Designing a minibinder against an algal ClpS protein

A methionine, the second of two in a row on a helix, lies among the aromatic, aliphatic and charged residues of the site explored here. The target was the adaptor protein ClpS core domain-containing protein of Emiliania huxleyi, possibly just one domain of it. Every structure and binding effect below was computed, and none was measured.

Target sequence: MADAMPPRARAPTMDATSSARGELCSVLLMDDGFNMREYVARVLMMVCELSESEADRLMMQAHWEYSSVVGTWERPVAQHICDGLKQAGLHAAIQPESAIQTDSDEPS

Starting binder: SLESVLKMVQAFMSFIFKNKIPVEEMEKDVKLKKDDLKKEVSEKEYKEAKKSLDFFAKSYKKLNQ

Folding the sequences together gives this model.
């Protein structure tokens, strides 16, 4: 069987992006006092297709640091993942890569 | 309370996922859980629990295809 790749033609559903691949976005998981830790980890595994160890680490990071970057995807995929996390009852958001502050001017 | 019901539902769904329950059993277990909740909790609590259970069942099935 030949594995023909479909052409990467501009699809109408991708008009929100200004490039052929679309803008990269990070998905944030934010801590909350409601959801069980084990549940949060399982949602991450299920929605983001993370391994158990990755999901546990990211869940604990959100708990200790109040947020965790779950991953980075092109905007349409990132939005889909974020929506899935929200539908599962988690606090999630996307951040375009251009809006992320990776460095700070903090002393120390 | 709504919080208590949703946490119990979360524990139920986590058990299914952790024990890798086959999709057919998961669907039966989710149906039974929904039937039990409909009798035991308020309409508002049931509505919210059903949303979570339905989303879980769809996502679990998709992941395990």
């Amino acid at each position: 069987m030949a594995d023909a790749m479909p052409p990467r033609a501009r699809a109408p559903t991708m008009d929100a992006t200004s490039s052929a691949r679309g803008e990269l976005c990070s998905v944030l998981l934010m801590d909350d006092g409601f959801n069980m830790r084990e549940y949060v980890a399982r949602v991450l595994m299920m929605v983001c297709e993370l391994s158990e160890s990755e999901a546990d680490r990211l869940m604990m990071q959100a708990h200790w640091e109040y947020s965790s970057v779950v991953g980075t995807w092109e905007r349409p995929v990132a939005q889909h993942i974020c929506d899935g996390l929200k539908q599962a009852g988690l606090h999630a958001a996307i951040q375009p890569e251009s809006a992320i502050q990776t460095d700070s001017d903090e002393p120390s | 309370s709504l919080e208590s019901v949703l946490k119990m539902v979360q524990a139920f769904m986590s058990f299914i996922f952790k024990n890798k329950i086959p999709v057919e059993e998961m669907e039966k277990d989710v149906k039974l859980k929904k039937d039990d909740l409909k009798k035991e909790v308020s309409e508002k609590e049931y509505k919210e629990a059903k949303k979570s259970l339905d989303f879980f069942a769809k996502s679990y099935k998709k992941l395990n295809q």

The starting binder, a helical protein of 65 residues, had no reliable modelled position on the target. It served as the first baseline, the best design so far, on which mutations were made and against which they were judged.

Round 1. F55Y added a hydroxyl to a phenylalanine on the binder's third helix, whose partners on the target were unknown. What it did, basically, was reduce predicted binding. The variant could not be placed reliably either, so there were no contacts to explain the loss, and the baseline stood.

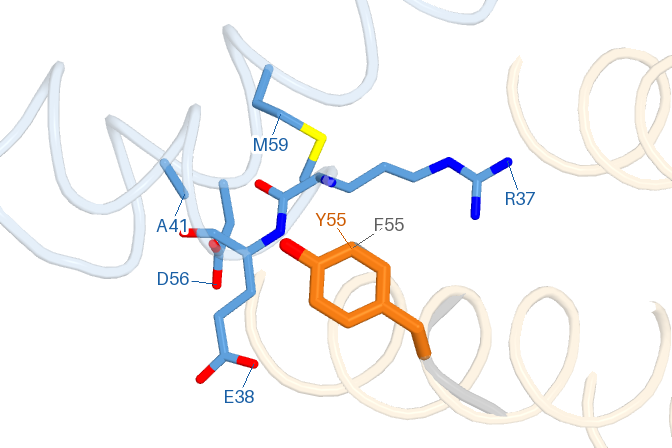
F55Y near target R37, E38, A41, D56 and M59, with the old binder laid onto the new pose; in the close-ups the old side chain is gray, the new one orange and target residues blue. Dashes in these pictures mark polar contacts in a single prediction; only those that persist from model to model count as bonds in the text.

Round 2. F56W and Y60F enlarged one ring on the third helix and took the hydroxyl off another, neither with known contacts. With both in the binder, predicted binding went down. The pose remained uncertain, the loss could not be assigned to either mutation, and both were dropped.

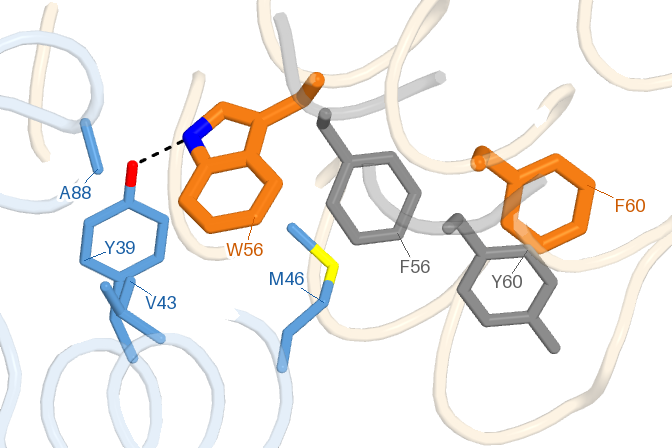
F56W and Y60F with target Y39, V43, M46 and A88.

Round 3. F55M exchanged the still unplaced ring at binder position 55 for a flexible hydrophobic chain. The outcome for predicted engagement of the target was a loss. No dependable structure emerged to say why, and phenylalanine stayed.

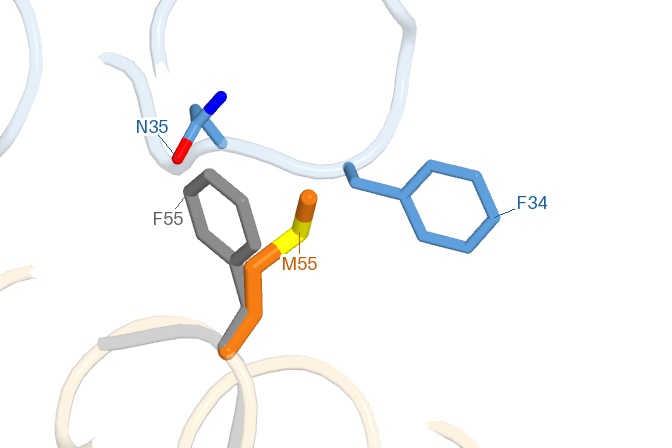
F55M near target F34 and N35, with the old binder laid onto the new pose.

Round 4. K18R kept a positive charge on the first helix, while F55W put a larger ring on the third; neither old residue had an established partner. Applied to the baseline, the pair was roughly neutral for computed binding. The binder still lacked a settled position, and neither mutation was kept.

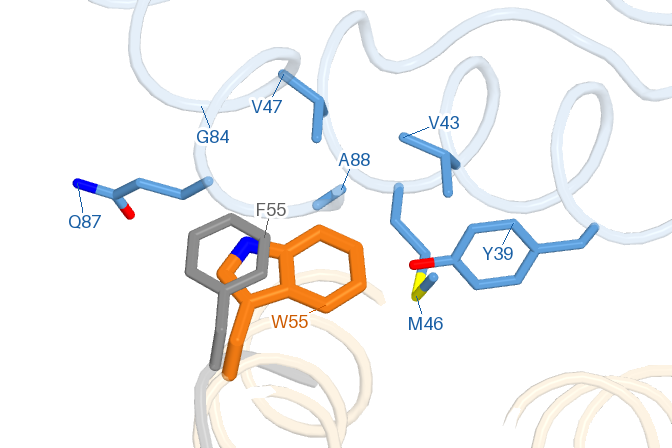
F55W with target Y39, V43, M46, V47, G84, Q87 and A88.

Round 5. L6I and K18E reshaped a hydrophobic side chain and reversed a charge, both at first-helix positions with no assigned contacts. What they did was leave predicted binding about as it was. Without a trustworthy pose, that tolerance said little about either position, and the baseline was unchanged.

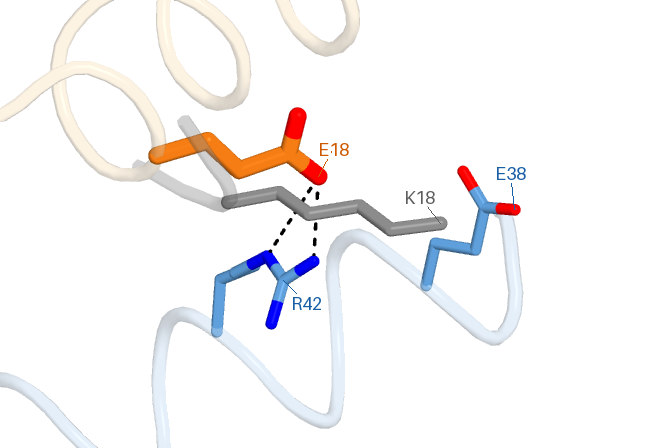
K18E with target E38 and R42.

Round 6. Q10H replaced an amide with an imidazole on the first helix, and F56M replaced a ring with a flexible chain on the third. Their surroundings on the target were again unknown. When both were made, modelled binding fell. The docking was too uncertain to suggest a cause, and the pair was discarded.

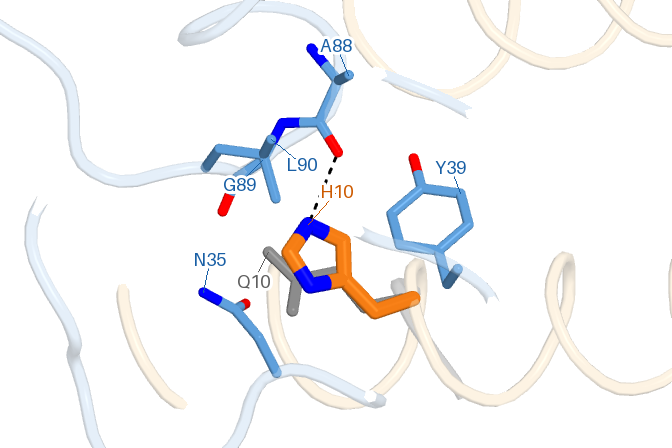
Q10H near target N35, Y39, A88, G89 and L90, with the old binder laid onto the new pose.

Round 7. M13V shortened a first-helix methionine, so far without a defined partner, to a branched valine. The result was an improvement in predicted engagement. The binder now took up a credible pose, with V13 resting against target Y39. Perhaps the compact side chain let the helix approach that ring where the longer one had been in the way. M13V entered the baseline.

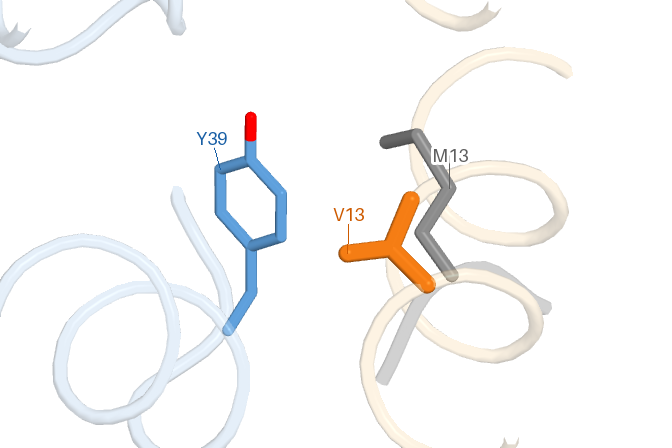
M13V with target Y39.

Round 8. Y60L swapped leucine for a third-helix tyrosine that only grazed target M46. Applied to the new baseline, it disfavored binding in the prediction. L60 did sit against M46, so the contacts did not explain the decline, and a closer hydrophobic contact was evidently no guarantee of a better design. Tyrosine was retained.

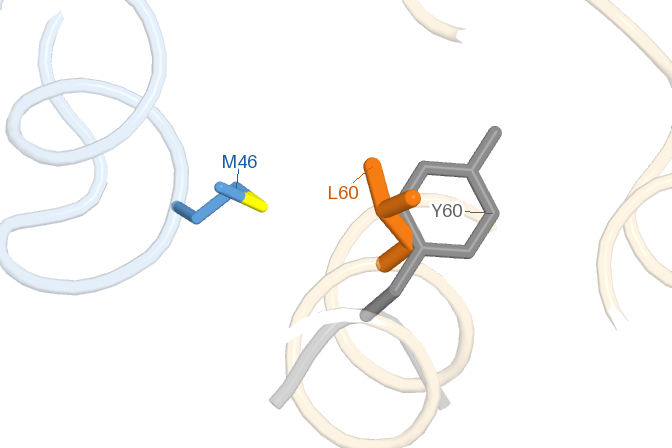
Y60L with target M46.

Round 9. E3K reversed the charge of a first-helix residue lying against target F34, and L63H made a third-helix residue touching target M46 more polar. What the pair did was boost predicted binding by a large margin. K3 and H63 kept those same partners, leaving the gain unexplained by contacts. Trading an acid for a base may have suited a site that includes E38 and E49, and histidine can meet methionine while tolerating water better than leucine. Neither mutation was tested alone, and both were carried forward.

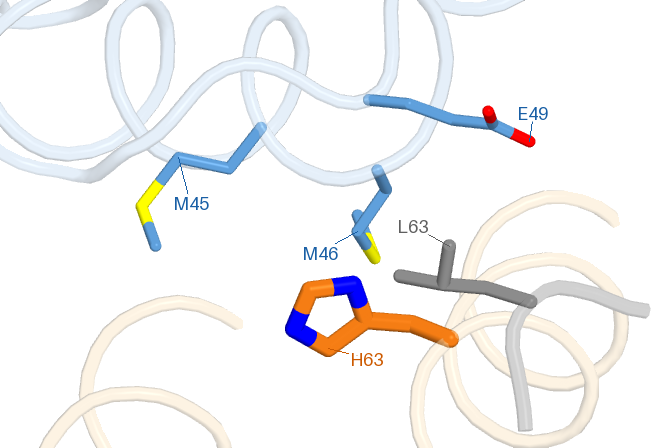
L63H with target M45, M46 and E49.

Round 10. Q10W put tryptophan in place of a binder glutamine that hydrogen-bonded to target N35 and the backbone of M36, and leaned on M36 and Y39. With this mutation, predicted binding went down sharply, and the binder lost its defined pose. An indole cannot reproduce the paired donor and acceptor of an amide, and was probably too bulky beside this loop. Q10 stayed.

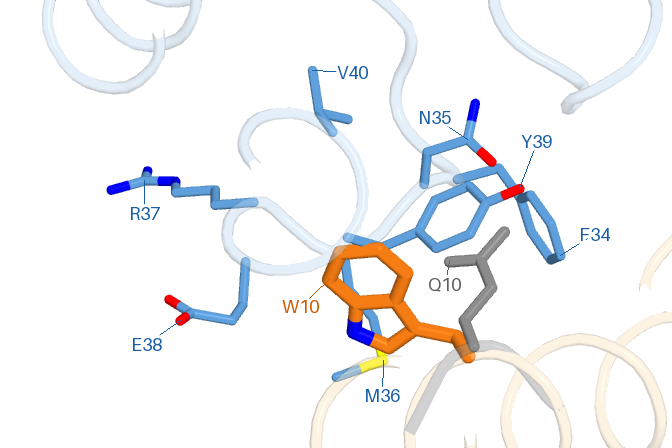
Q10W with target F34, N35, M36, R37, E38, Y39 and V40, the variant laid onto the earlier design's pose.

Round 11. K7G removed a binder lysine that lay along target F34 and hydrogen-bonded to its backbone, while F56Y added a hydroxyl to a ring touching target M46. The outcome for computed engagement was a large loss, with no reliable pose remaining. Glycine gives up the side-chain contacts and tends to destabilize helices, and the hydroxyl may have been unwelcome on a hydrophobic surface. Either could have been responsible, and neither was kept.

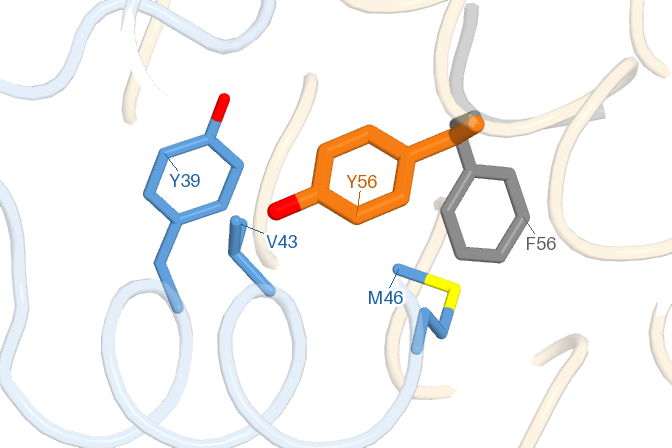
F56Y with target Y39, V43 and M46.

Round 12. F55Y came up again, now in a baseline where binder F55 nestled against target V47, G84, Q87 and A88. Applied here, it strongly disfavored predicted binding. Y55 kept all those neighbors and even added a hydrogen bond to the backbone of G84, so the contacts alone did not account for the result. Possibly the bond failed to repay the cost of stripping water from the hydroxyl. Phenylalanine remained.

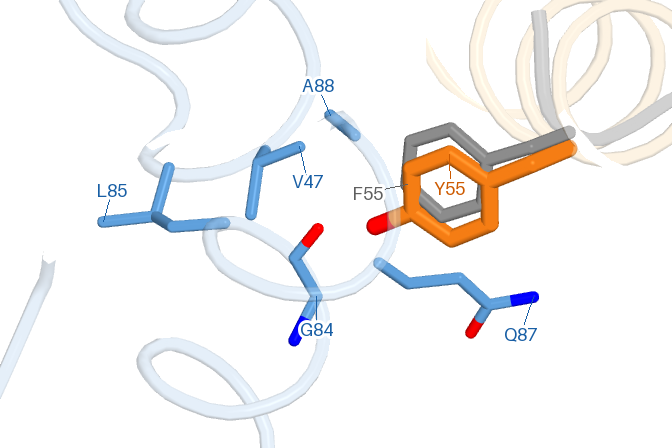
F55Y with target V47, G84, L85, Q87 and A88.

Round 13. V13A trimmed the binder valine against target Y39, and F56I replaced the ring against target M46 with a branched chain. What they did together was cut predicted binding severely. A13 still met Y39, but I56 now touched Y39 instead of M46. Elsewhere, binder Q10 gained packing against N35, F17 traded M45 for Y39, and A11 lost M36. Two smaller side chains probably let the helices slip into a poorer fit. The baseline was left alone.

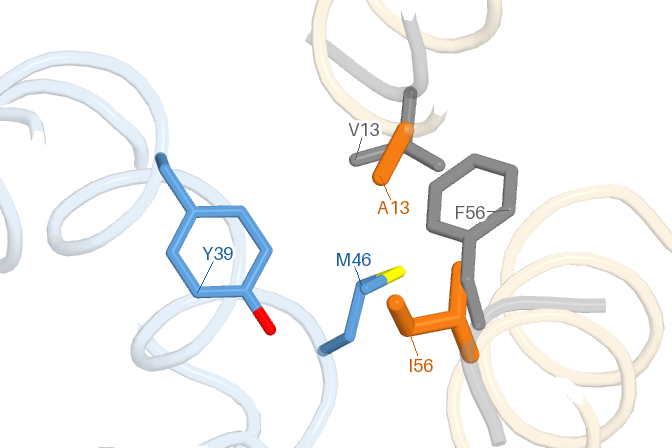
V13A and F56I with target Y39 and M46.

Round 14. K18F placed an aromatic ring on the first helix, where lysine just brushed target E38. Once it was made, modelled binding dropped steeply and the pose became unreliable. So marginal a contact hardly explained this. Arginine and glutamate had both been tolerated here, though only in paired mutations on an unplaced binder, which hinted that the position needed polarity more than a particular charge. Lysine was kept.

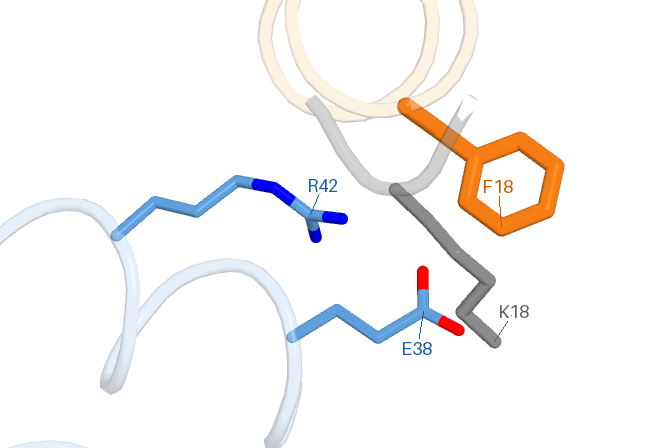
K18F with target E38 and R42.

Round 15. S52R and S59L lengthened two third-helix serines, the first scarcely reaching target Y39 and the second touching target M46. The outcome for predicted engagement was an improvement. R52 reached A88, and L59 covered both M46 and V47; meanwhile binder F55 gave up V47 and Q10 gained packing against N35. The longer side chains plausibly buried more of the target's hydrophobic surface, although their separate contributions were unknown. Both joined the baseline.

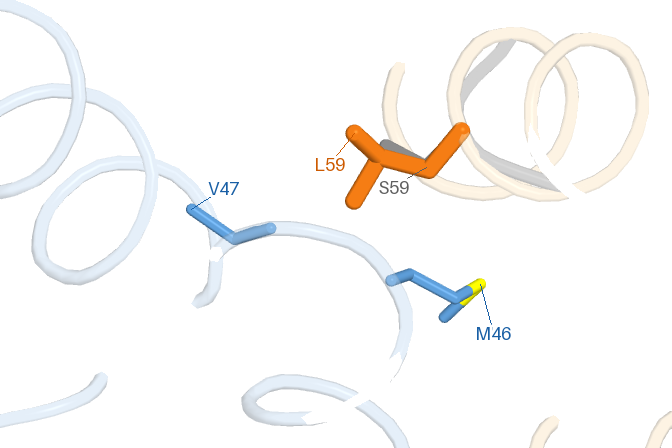
S59L with target M46 and V47.

Round 16. Q10V replaced the binder glutamine bonded to target N35 and the M36 backbone and resting against Y39, while Y60F removed the hydroxyl from a tyrosine now lying against target M46. Applied to the baseline, the pair heavily disfavored computed binding and left no dependable pose. Valine cannot make the glutamine's hydrogen bonds, a likely cause given round 10, but Y60F had also figured in the loss of round 2. Both were dropped.

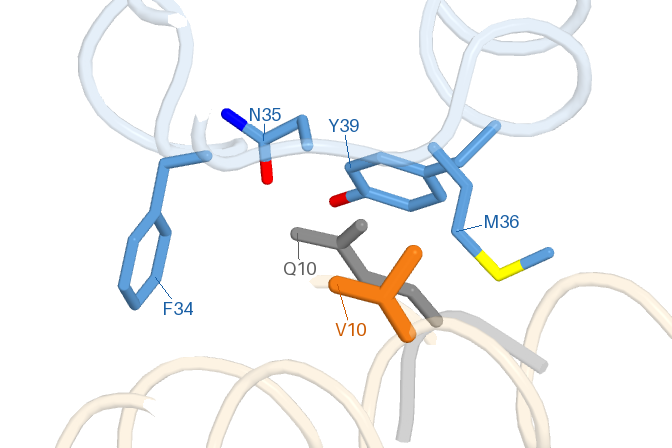
Q10V with target F34, N35, M36 and Y39.

The best design overall was the one from round 15, carrying E3K, M13V, S52R, S59L and L63H. Its predicted binding was far better than that of the start, and its interface was modelled with confidence.

Final binder: SLKSVLKMVQAFVSFIFKNKIPVEEMEKDVKLKKDDLKKEVSEKEYKEAKKRLDFFAKLYKKHNQ

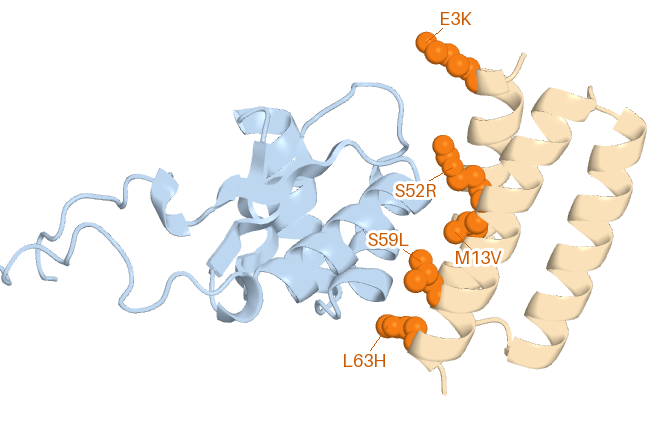
The whole final complex, with the target pale blue, the binder pale orange and the side chains that differ from the start as orange spheres.

The predictions favored a binder that met this target with two helices. On the first, glutamine at position 10 hydrogen-bonded to the target's N35 and M36 backbone, and every variant replacing it fared worse. Binder K3, L6 and K7 gathered around target F34, with K7 bonding to its backbone, while A11 touched M36 and S14 touched E38. Position 13 did best with a compact valine against target Y39, and binder F17 spanned target R42, M45 and M46.

On the third helix, the predictions favored surrounding target M46 with F56, L59, Y60 and H63, with the leucine also reaching V47. Position 55 suited a plain phenyl ring against target G84, Q87 and A88, with R52 alongside on A88. The support for K3 and H63, as for R52 and L59, applied only to each pair.

The models argued against tyrosine or methionine at binder position 55, tryptophan at 10, phenylalanine at 18 and leucine at 60. Glycine at 7, alanine at 13 and replacements of F56 also looked risky, though they were seen only alongside other mutations. An added hydrogen bond or hydrophobic contact was not, by itself, enough to improve predicted binding.